# Editing a minibinder against a Flavobacterium lipoprotein

The target, a lipoprotein from an unclassified Flavobacterium (possibly one domain of it): MLIIGCHYHRANMVIKNETNRQICYSTLAKNADNKYYEIAAGGKINSHNQDSPIVRGCSDSFKIDINSYSDKLIYIAFYNTEEQQYVFKNIDSMLNTGKLKLMKYSKKELDNMNWVITYSEK

The starting design, a helical minibinder of 69 residues: NPYKEFTEKFDRFLDIAEKSKDKDVDIFYMGLFLFKNSDSPEEAIKKVMEIAKEKGNKELYEKLKELLQ

In silico complex, binder last:
Amino acid sequence: MLIIGCHYHRANMVIKNETNRQICYSTLAKNADNKYYEIAAGGKINSHNQDSPIVRGCSDSFKIDINSYSDKLIYIAFYNTEEQQYVFKNIDSMLNTGKLKLMKYSKKELDNMNWVITYSEK
Amino acid sequence: NPYKEFTEKFDRFLDIAEKSKDKDVDIFYMGLFLFKNSDSPEEAIKKVMEIAKEKGNKELYEKLKELLQ
Repeated sequence: MLIIGCHYHRANMVIKNETNRQICYSTLAKNADNKYYEIAAGGKINSHNQDSPIVRGCSDSFKIDINSYSDKLIYIAFYNTEEQQYVFKNIDSMLNTGKLKLMKYSKKELDNMNWVITYSEK
Repeated sequence: NPYKEFTEKFDRFLDIAEKSKDKDVDIFYMGLFLFKNSDSPEEAIKKVMEIAKEKGNKELYEKLKELLQ
């Protein structure tokens, strides 16, 4: 019998911070109207450390779901750790002001990277 | 048991967030982010309350205030 309805798991994706500072990230998909929406909970990553986003569902949710997104891409937004921390409310504003660094990945690219994303500023 | 209390408040937060009228702010994942990155569920809830106050969402603010009580 399955008793699991609302479980939170570390996704099978790792984001490494290779900078000398703390960063924040959000995991996004894009809908047919070119609007971004969050697909998991991102977080803060200390200097030279790593994190995995938290999904509601199973650890493989991204691998299962990526083909369902309108452009079949996962986006990672990187931004400063200051107290203005949720991207979804302000994503267009932050993009227009250059406050987000937005990266995009296909399933093929992620498979080739073994689902490890490295953030650097070089 | 700190995991038990954390889980109970988190689950109640999720229920409140999913029923919130303000779905254009992805309150669900904002709350997950805050719970993941705060030292306590109370800190996370207080931060979401301030956002509800700024947006003028009285219903959400009051439900979260009750959750802190």

Binder helix 2 lies along target residues E38 to K44 and reaches target D51, I54 and R56. Helix 1 meets target Y8 and R56, and helix 3 meets target Y86 and K89. All structures and binding outcomes here are computed, and none has been measured.

Each mutant is made from, and compared with, the working design, meaning the best design so far.

## Y29M/K55A

Binder Y29, in helix 2, lies against target E38, I39, A40 and A41, and K55, in helix 3, rests on target K89. The Y29M/K55A mutant is predicted to bind about as tightly as the starting design, which is kept.

Methionine retains target E38 and A40, while alanine makes no lasting contact. The binder shifts, and its K36 and N37 gain hydrogen bonds to the target backbone, which may offset the losses.

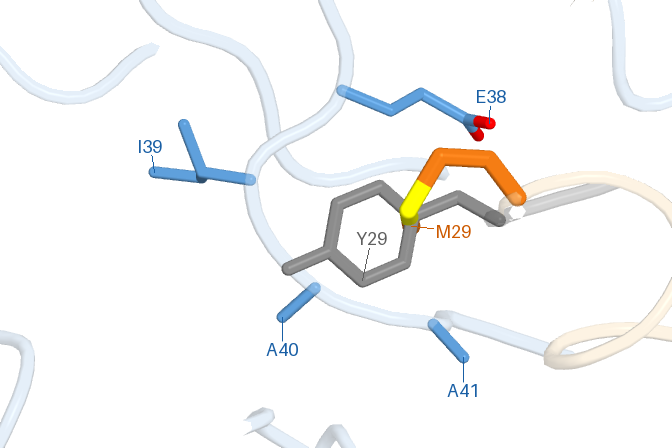
Y29M beside target E38, I39, A40 and A41, with the old side chain gray, the new one orange and target residues blue. Throughout, dashed lines are the polar contacts of just the one model drawn; the description keeps to bonds found in a majority of the models.

## L32E/E54K

Binder L32, in helix 2, sits against target Y8 and A41, and E54, in helix 3, grazes target K89. The modelled complex binds less tightly than that of the working design, so both edits are dropped.

The mutant cannot be placed reliably on the target. Burying a carboxylate in a nonpolar patch is a plausible cost, as is bringing a lysine near target K89.

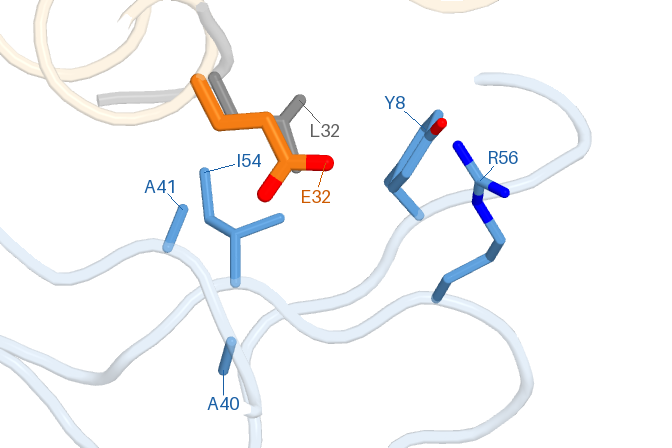
L32E with target Y8, A41 and I54.

## T7E/M30Q

Binder T7, in helix 1, has no lasting target contact, and M30, in helix 2, only brushes target E38. After T7E/M30Q, predicted affinity is higher, and this mutant becomes the working design.

Q30 lies against target F88 and hydrogen-bonds to its backbone, while E7 just reaches target M1 and L2. The glutamine amide offers the likelier explanation, though neither edit is tested alone.

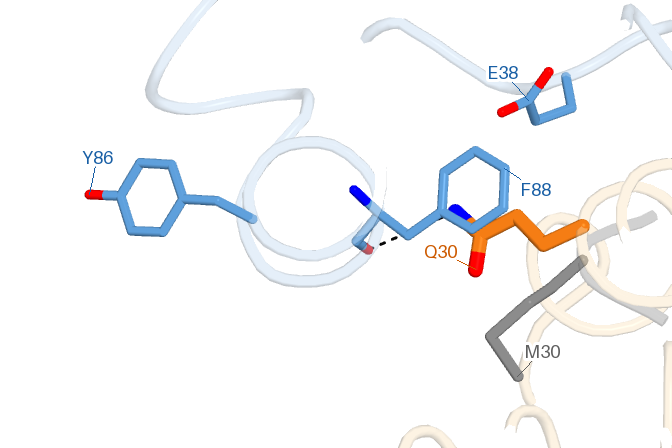
M30Q with target E38, Y86 and F88.

## V25S/F33Y

In helix 2, V25 touches target Y37, and F33 nestles among target C24, G42, G43, K44, Q84 and F88. Once V25S/F33Y is in the sequence, affinity is expected to be about the same, and the working design stays.

Serine loses its contact. Tyrosine gives up target C24 and K44 but hydrogen-bonds to the target G43 backbone, and binder Q30 and L32 gain packing. These changes may roughly cancel.

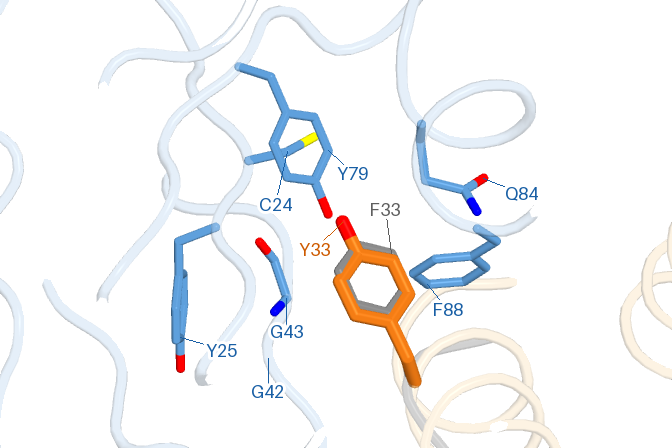
F33Y with target G42, G43, Q84 and F88.

## Y29R/N37W

Binder Y29 covers target E38 to A41, while N37, further along helix 2, touches target G43 and K44 and hydrogen-bonds to the latter's backbone. Against the working design, Y29R/N37W has far lower predicted affinity and is discarded.

No dependable binding position emerges. Arginine may be too polar to replace the ring, and tryptophan may be too bulky to sit so near the target backbone.

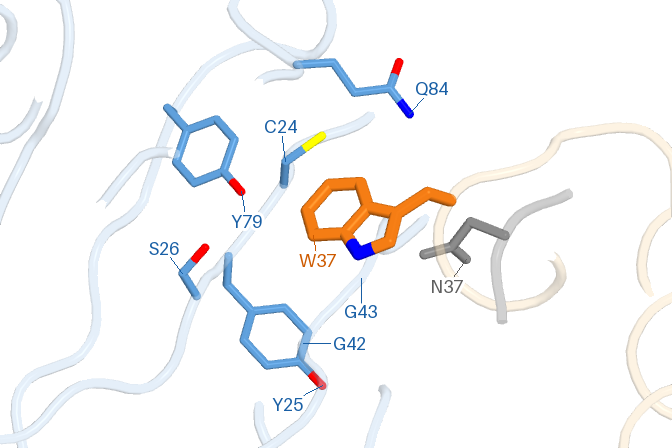
N37W with target C24, G42, G43 and Q84.

## E7N/Q30I

Binder E7 grazes target M1 and L2, and Q30 holds target F88 through packing and a backbone hydrogen bond. In this binder, E7N/Q30I reduces predicted binding and is not kept.

Isoleucine touches target E38 and F88, but its side chain cannot hydrogen-bond. N7 has no lasting contact, and binder D26 loses its bond to the target E38 backbone. Nonpolar packing apparently does not repay these losses.

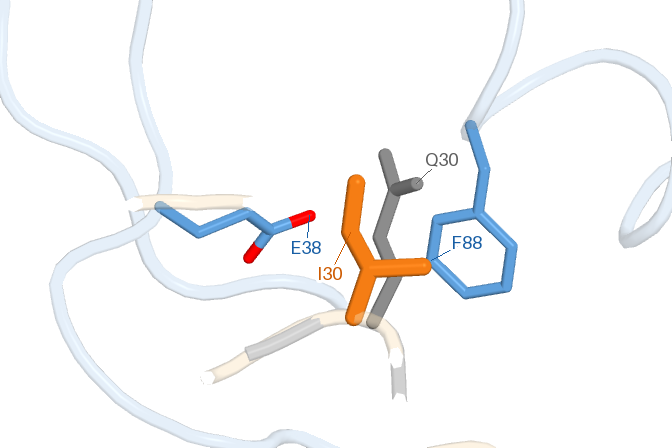
Q30I with target E38 and F88.

## D11N/R12K/F28Y/Q30R

Binder D11 and R12, in helix 1, have no lasting target contacts. In helix 2, F28 rests on target Y8 and Q30 bonds to target F88. The combined mutant is predicted to bind less tightly than the working design, which stands.

Arginine preserves both interactions with target F88. Tyrosine trades target Y8 for packing and a hydrogen bond with target R56, N11 brushes target G5, and K12 stays clear. These contacts do not clearly explain the decline.

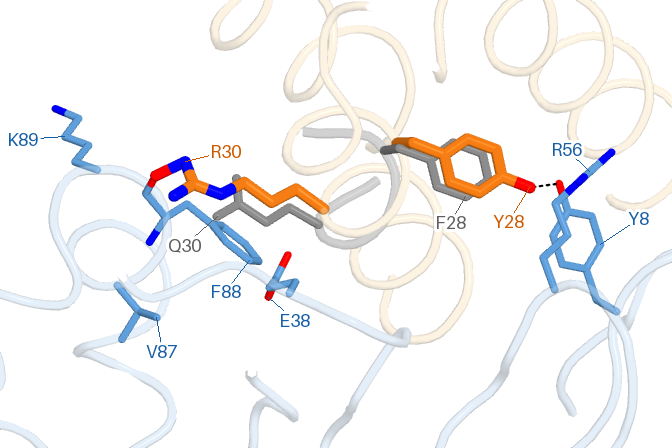
Q30R and F28Y with target Y8, R56 and F88.

## K36I/K55Y

Binder K36, in helix 2, forms a salt bridge with target D51, hydrogen-bonds to the backbone of target G42 and S52, and leans on target I54, despite the like charge of target R10 nearby. Binder K55 grazes target F88. The K36I/K55Y complex is computed to bind less tightly, and the edits are dropped.

Its geometry is uncertain. Isoleucine can make none of lysine's polar bonds, which is a likely cause, although K55Y may contribute.

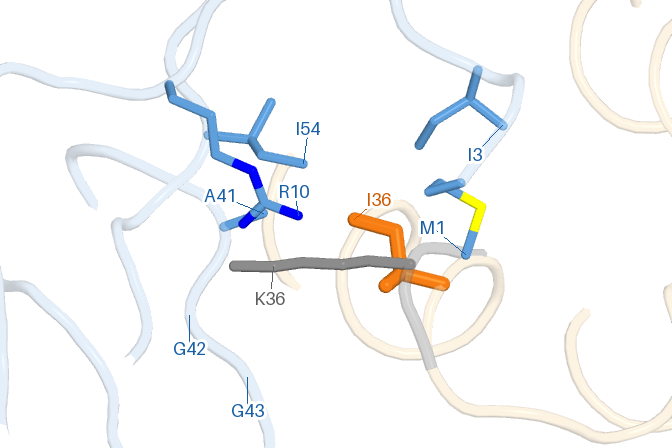
K36I with target R10, G42 and I54.

## E18W/Y29I

Binder E18, in helix 1, forms a salt bridge with target R56, and Y29 spans target E38 to A41. After E18W/Y29I, predicted affinity is far lower, so the working design is unchanged.

The new contacts cannot be assigned with confidence. Tryptophan necessarily removes the charge pair, and a short, branched isoleucine probably covers less of the target than tyrosine does.

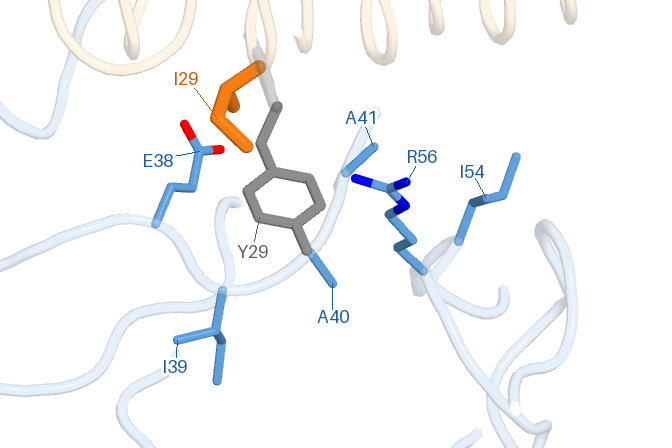
Y29I with target E38, I39, A40 and A41.

## D26R/Y29S

Binder D26, in helix 2, touches target E38 and hydrogen-bonds to its backbone, one turn from where Y29 covers target E38 to A41. Once D26R/Y29S is in the sequence, expected affinity falls steeply, and neither edit is retained.

No reliable arrangement is found. Serine probably leaves much of the ring's space empty, and the long arginine may crowd its neighbors.

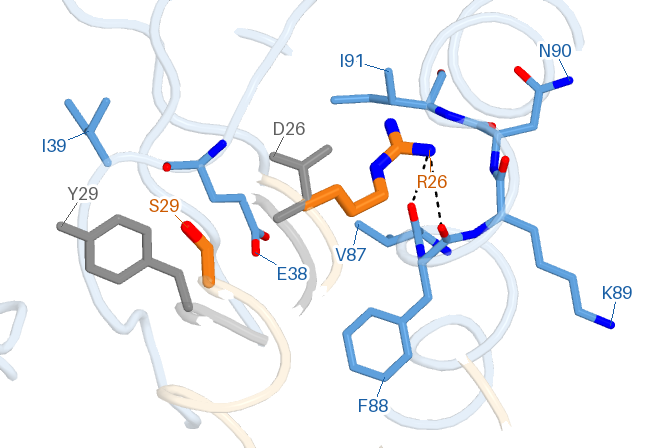
D26R and Y29S with target E38, I39 and F88.

## D11N/F33L

Binder D11 has no lasting contact, whereas F33 sits between target C24, G42 to K44, Q84 and F88. Relative to the working design, D11N/F33L has far lower computed affinity and is set aside.

The binder's placement is uncertain. Since the mutant carrying F33Y holds level, this pocket may need a flat ring against its glycines. However, both mutants carrying D11N decline, so that edit cannot be cleared.

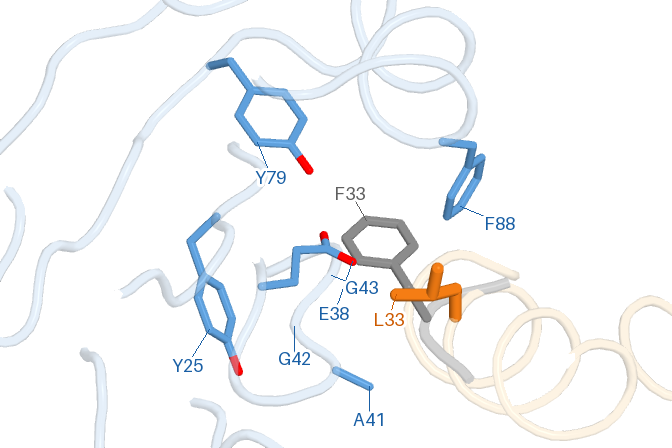
F33L with target G42, G43 and F88.

## E7Y/K55V

Both old residues make only glancing contact, E7 with target M1 and L2, and K55 with target F88. In this binder, E7Y/K55V reduces modelled binding and is not carried forward.

Tyrosine merely brushes target M1. Valine and binder D26 now press on target F88, while binder F33 and L34 lose it. The new packing may come at the expense of more useful contacts.

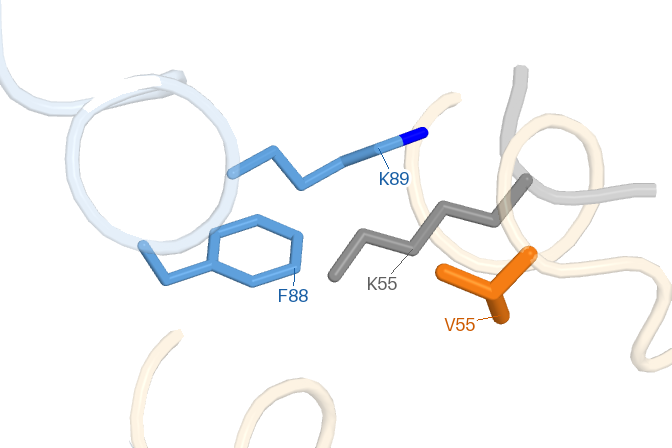
K55V with target F88 and K89.

## Y29F/L32F/F33Y/F35I

All these edits fall in helix 2. Y29 covers target E38 to A41, L32 meets target Y8 and A41, F33 fills the pocket by target G42 and F88, and F35 has no lasting contact. The mutant is predicted to bind far less tightly than the working design and is discarded.

Without a trustworthy structure, the cause is unclear. F33Y is tolerated alongside V25S, so crowding by phenylalanine at position 32, or altered packing within the binder at 35, seems more plausible. Y29F may also contribute.

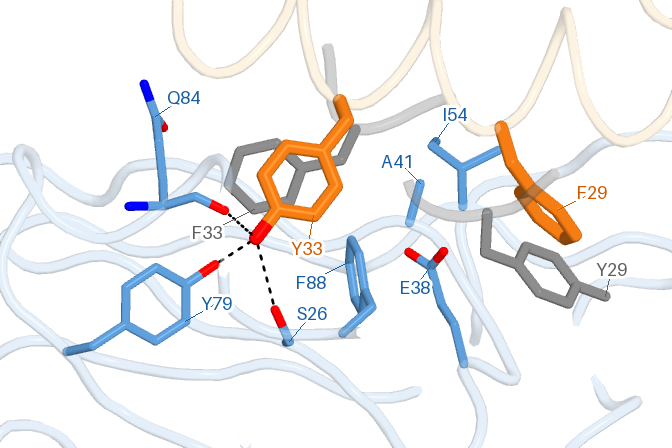
F33Y and Y29F with target E38, A41, Q84 and F88.

## D11E/D26T/F28L/K55R

Binder D11 has no lasting contact, D26 bonds to the target E38 backbone, F28 rests on target Y8, and K55 grazes target F88. The mutant's complex is predicted to bind more tightly, and all four edits enter the working design.

Leucine keeps the contact with target Y8, threonine only brushes target E38, and E11 and R55 hold no steady partner. The contacts do not explain the gain, but they suggest that neither the ring at 28 nor the aspartate's hydrogen bond at 26 is essential.

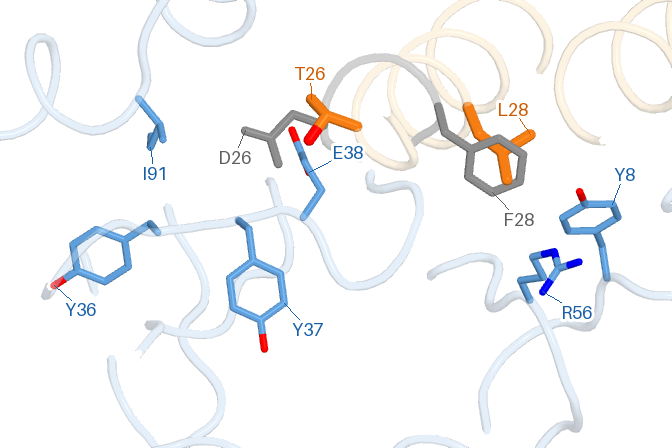
D26T and F28L with target Y8, E38 and R56.

## L32I/K47M

Binder L32 lies against target Y8 and A41, while K47, in helix 3, has no lasting contact. After L32I/K47M, computed affinity is higher, and this becomes the working design.

Isoleucine keeps both partners and adds target I54, while methionine just reaches target Q85. Isoleucine's branching may fit this nonpolar patch better, though its effect is not separated from that of K47M.

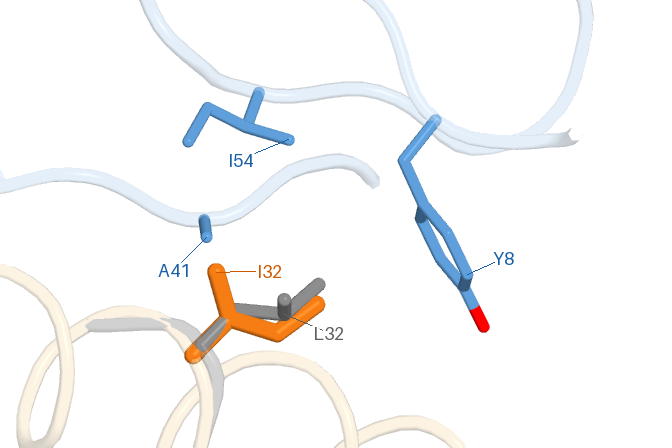
L32I with target Y8, A41 and I54.

## L14M/L34M

Binder L14, in helix 1, rests on target Y8, and L34, in helix 2, on target F88. Once L14M/L34M is in the sequence, affinity is expected to be lower, so the leucines stay.

Each methionine keeps the same partner, leaving the result unexplained by contacts. Methionine is more flexible than leucine and may cost more to hold in place.

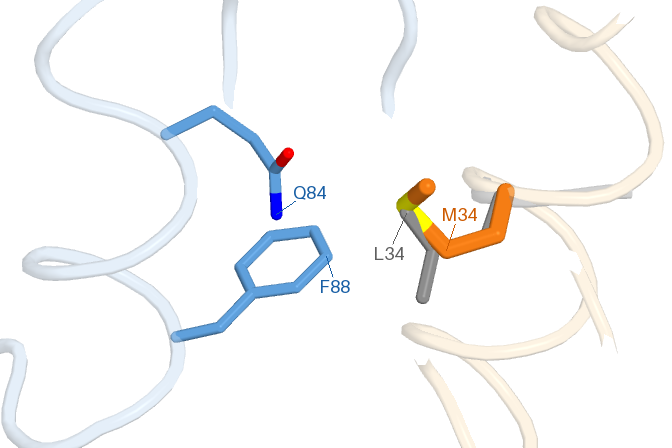
L34M with target Q84 and F88.

## S20L/Y29K/M47E/E54K

Binder S20, in a loop, has no lasting contact, and M47 brushes target Q85. Y29 covers target E38 to A41 and now hydrogen-bonds to the target R56 backbone, while E54 forms a salt bridge with target K89. Compared with the working design, this mutant has far lower predicted affinity and is dropped.

It cannot be positioned with confidence. Lysine at 29 probably brings a charge into a sheltered site, and lysine at 54 may repel target K89.

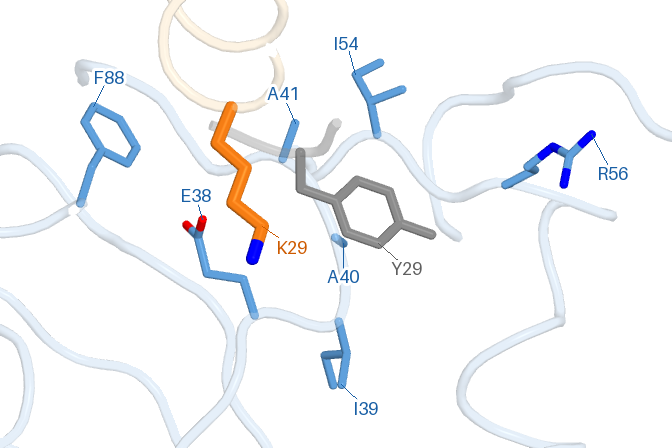
Y29K with target E38, I39, A40, A41 and R56.

## The final design: T7E/D11E/D26T/F28L/M30Q/L32I/K47M/K55R

The best design overall is the working design reached with L32I/K47M: NPYKEFEEKFERFLDIAEKSKDKDVTILYQGIFLFKNSDSPEEAIKMVMEIAKERGNKELYEKLKELLQ

It is predicted to bind far better than the starting design, with moderate confidence in the modelled interface.

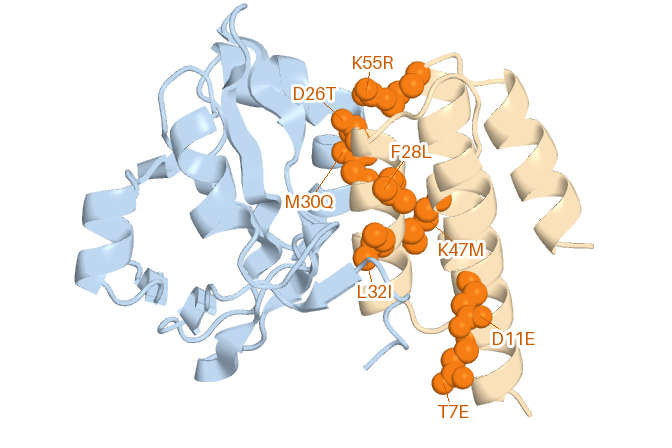
The final complex, with the target pale blue, the binder pale orange and side chains that differ from the start as orange spheres.

## What this target wants from a binder

The predictions favor an interface carried by helix 2, though single-position preferences are inferences from grouped edits. They favor tyrosine at binder position 29 across target E38 to A41, glutamine at 30 between target E38 and F88, isoleucine at 32 against target Y8, A41 and I54, and an aromatic ring at 33 over target G42 and G43. Lysine at 36 pairs with target D51, and asparagine at 37 bonds to the target K44 backbone.

Around this center, they favor binder leucines at 14 and 28 on target Y8 and at 34 on target F88, with glutamates at 18 and 54 facing target R56 and K89.

The predictions argue against a charge or a bulky ring at 32, losing the ring at 33, hydrophobic replacements at 30, 36 or 37, and breaking the salt bridges. Binder Y29 calls for particular care: the mutant with methionine there holds level, but every other mutant that replaces it is predicted to bind far more weakly.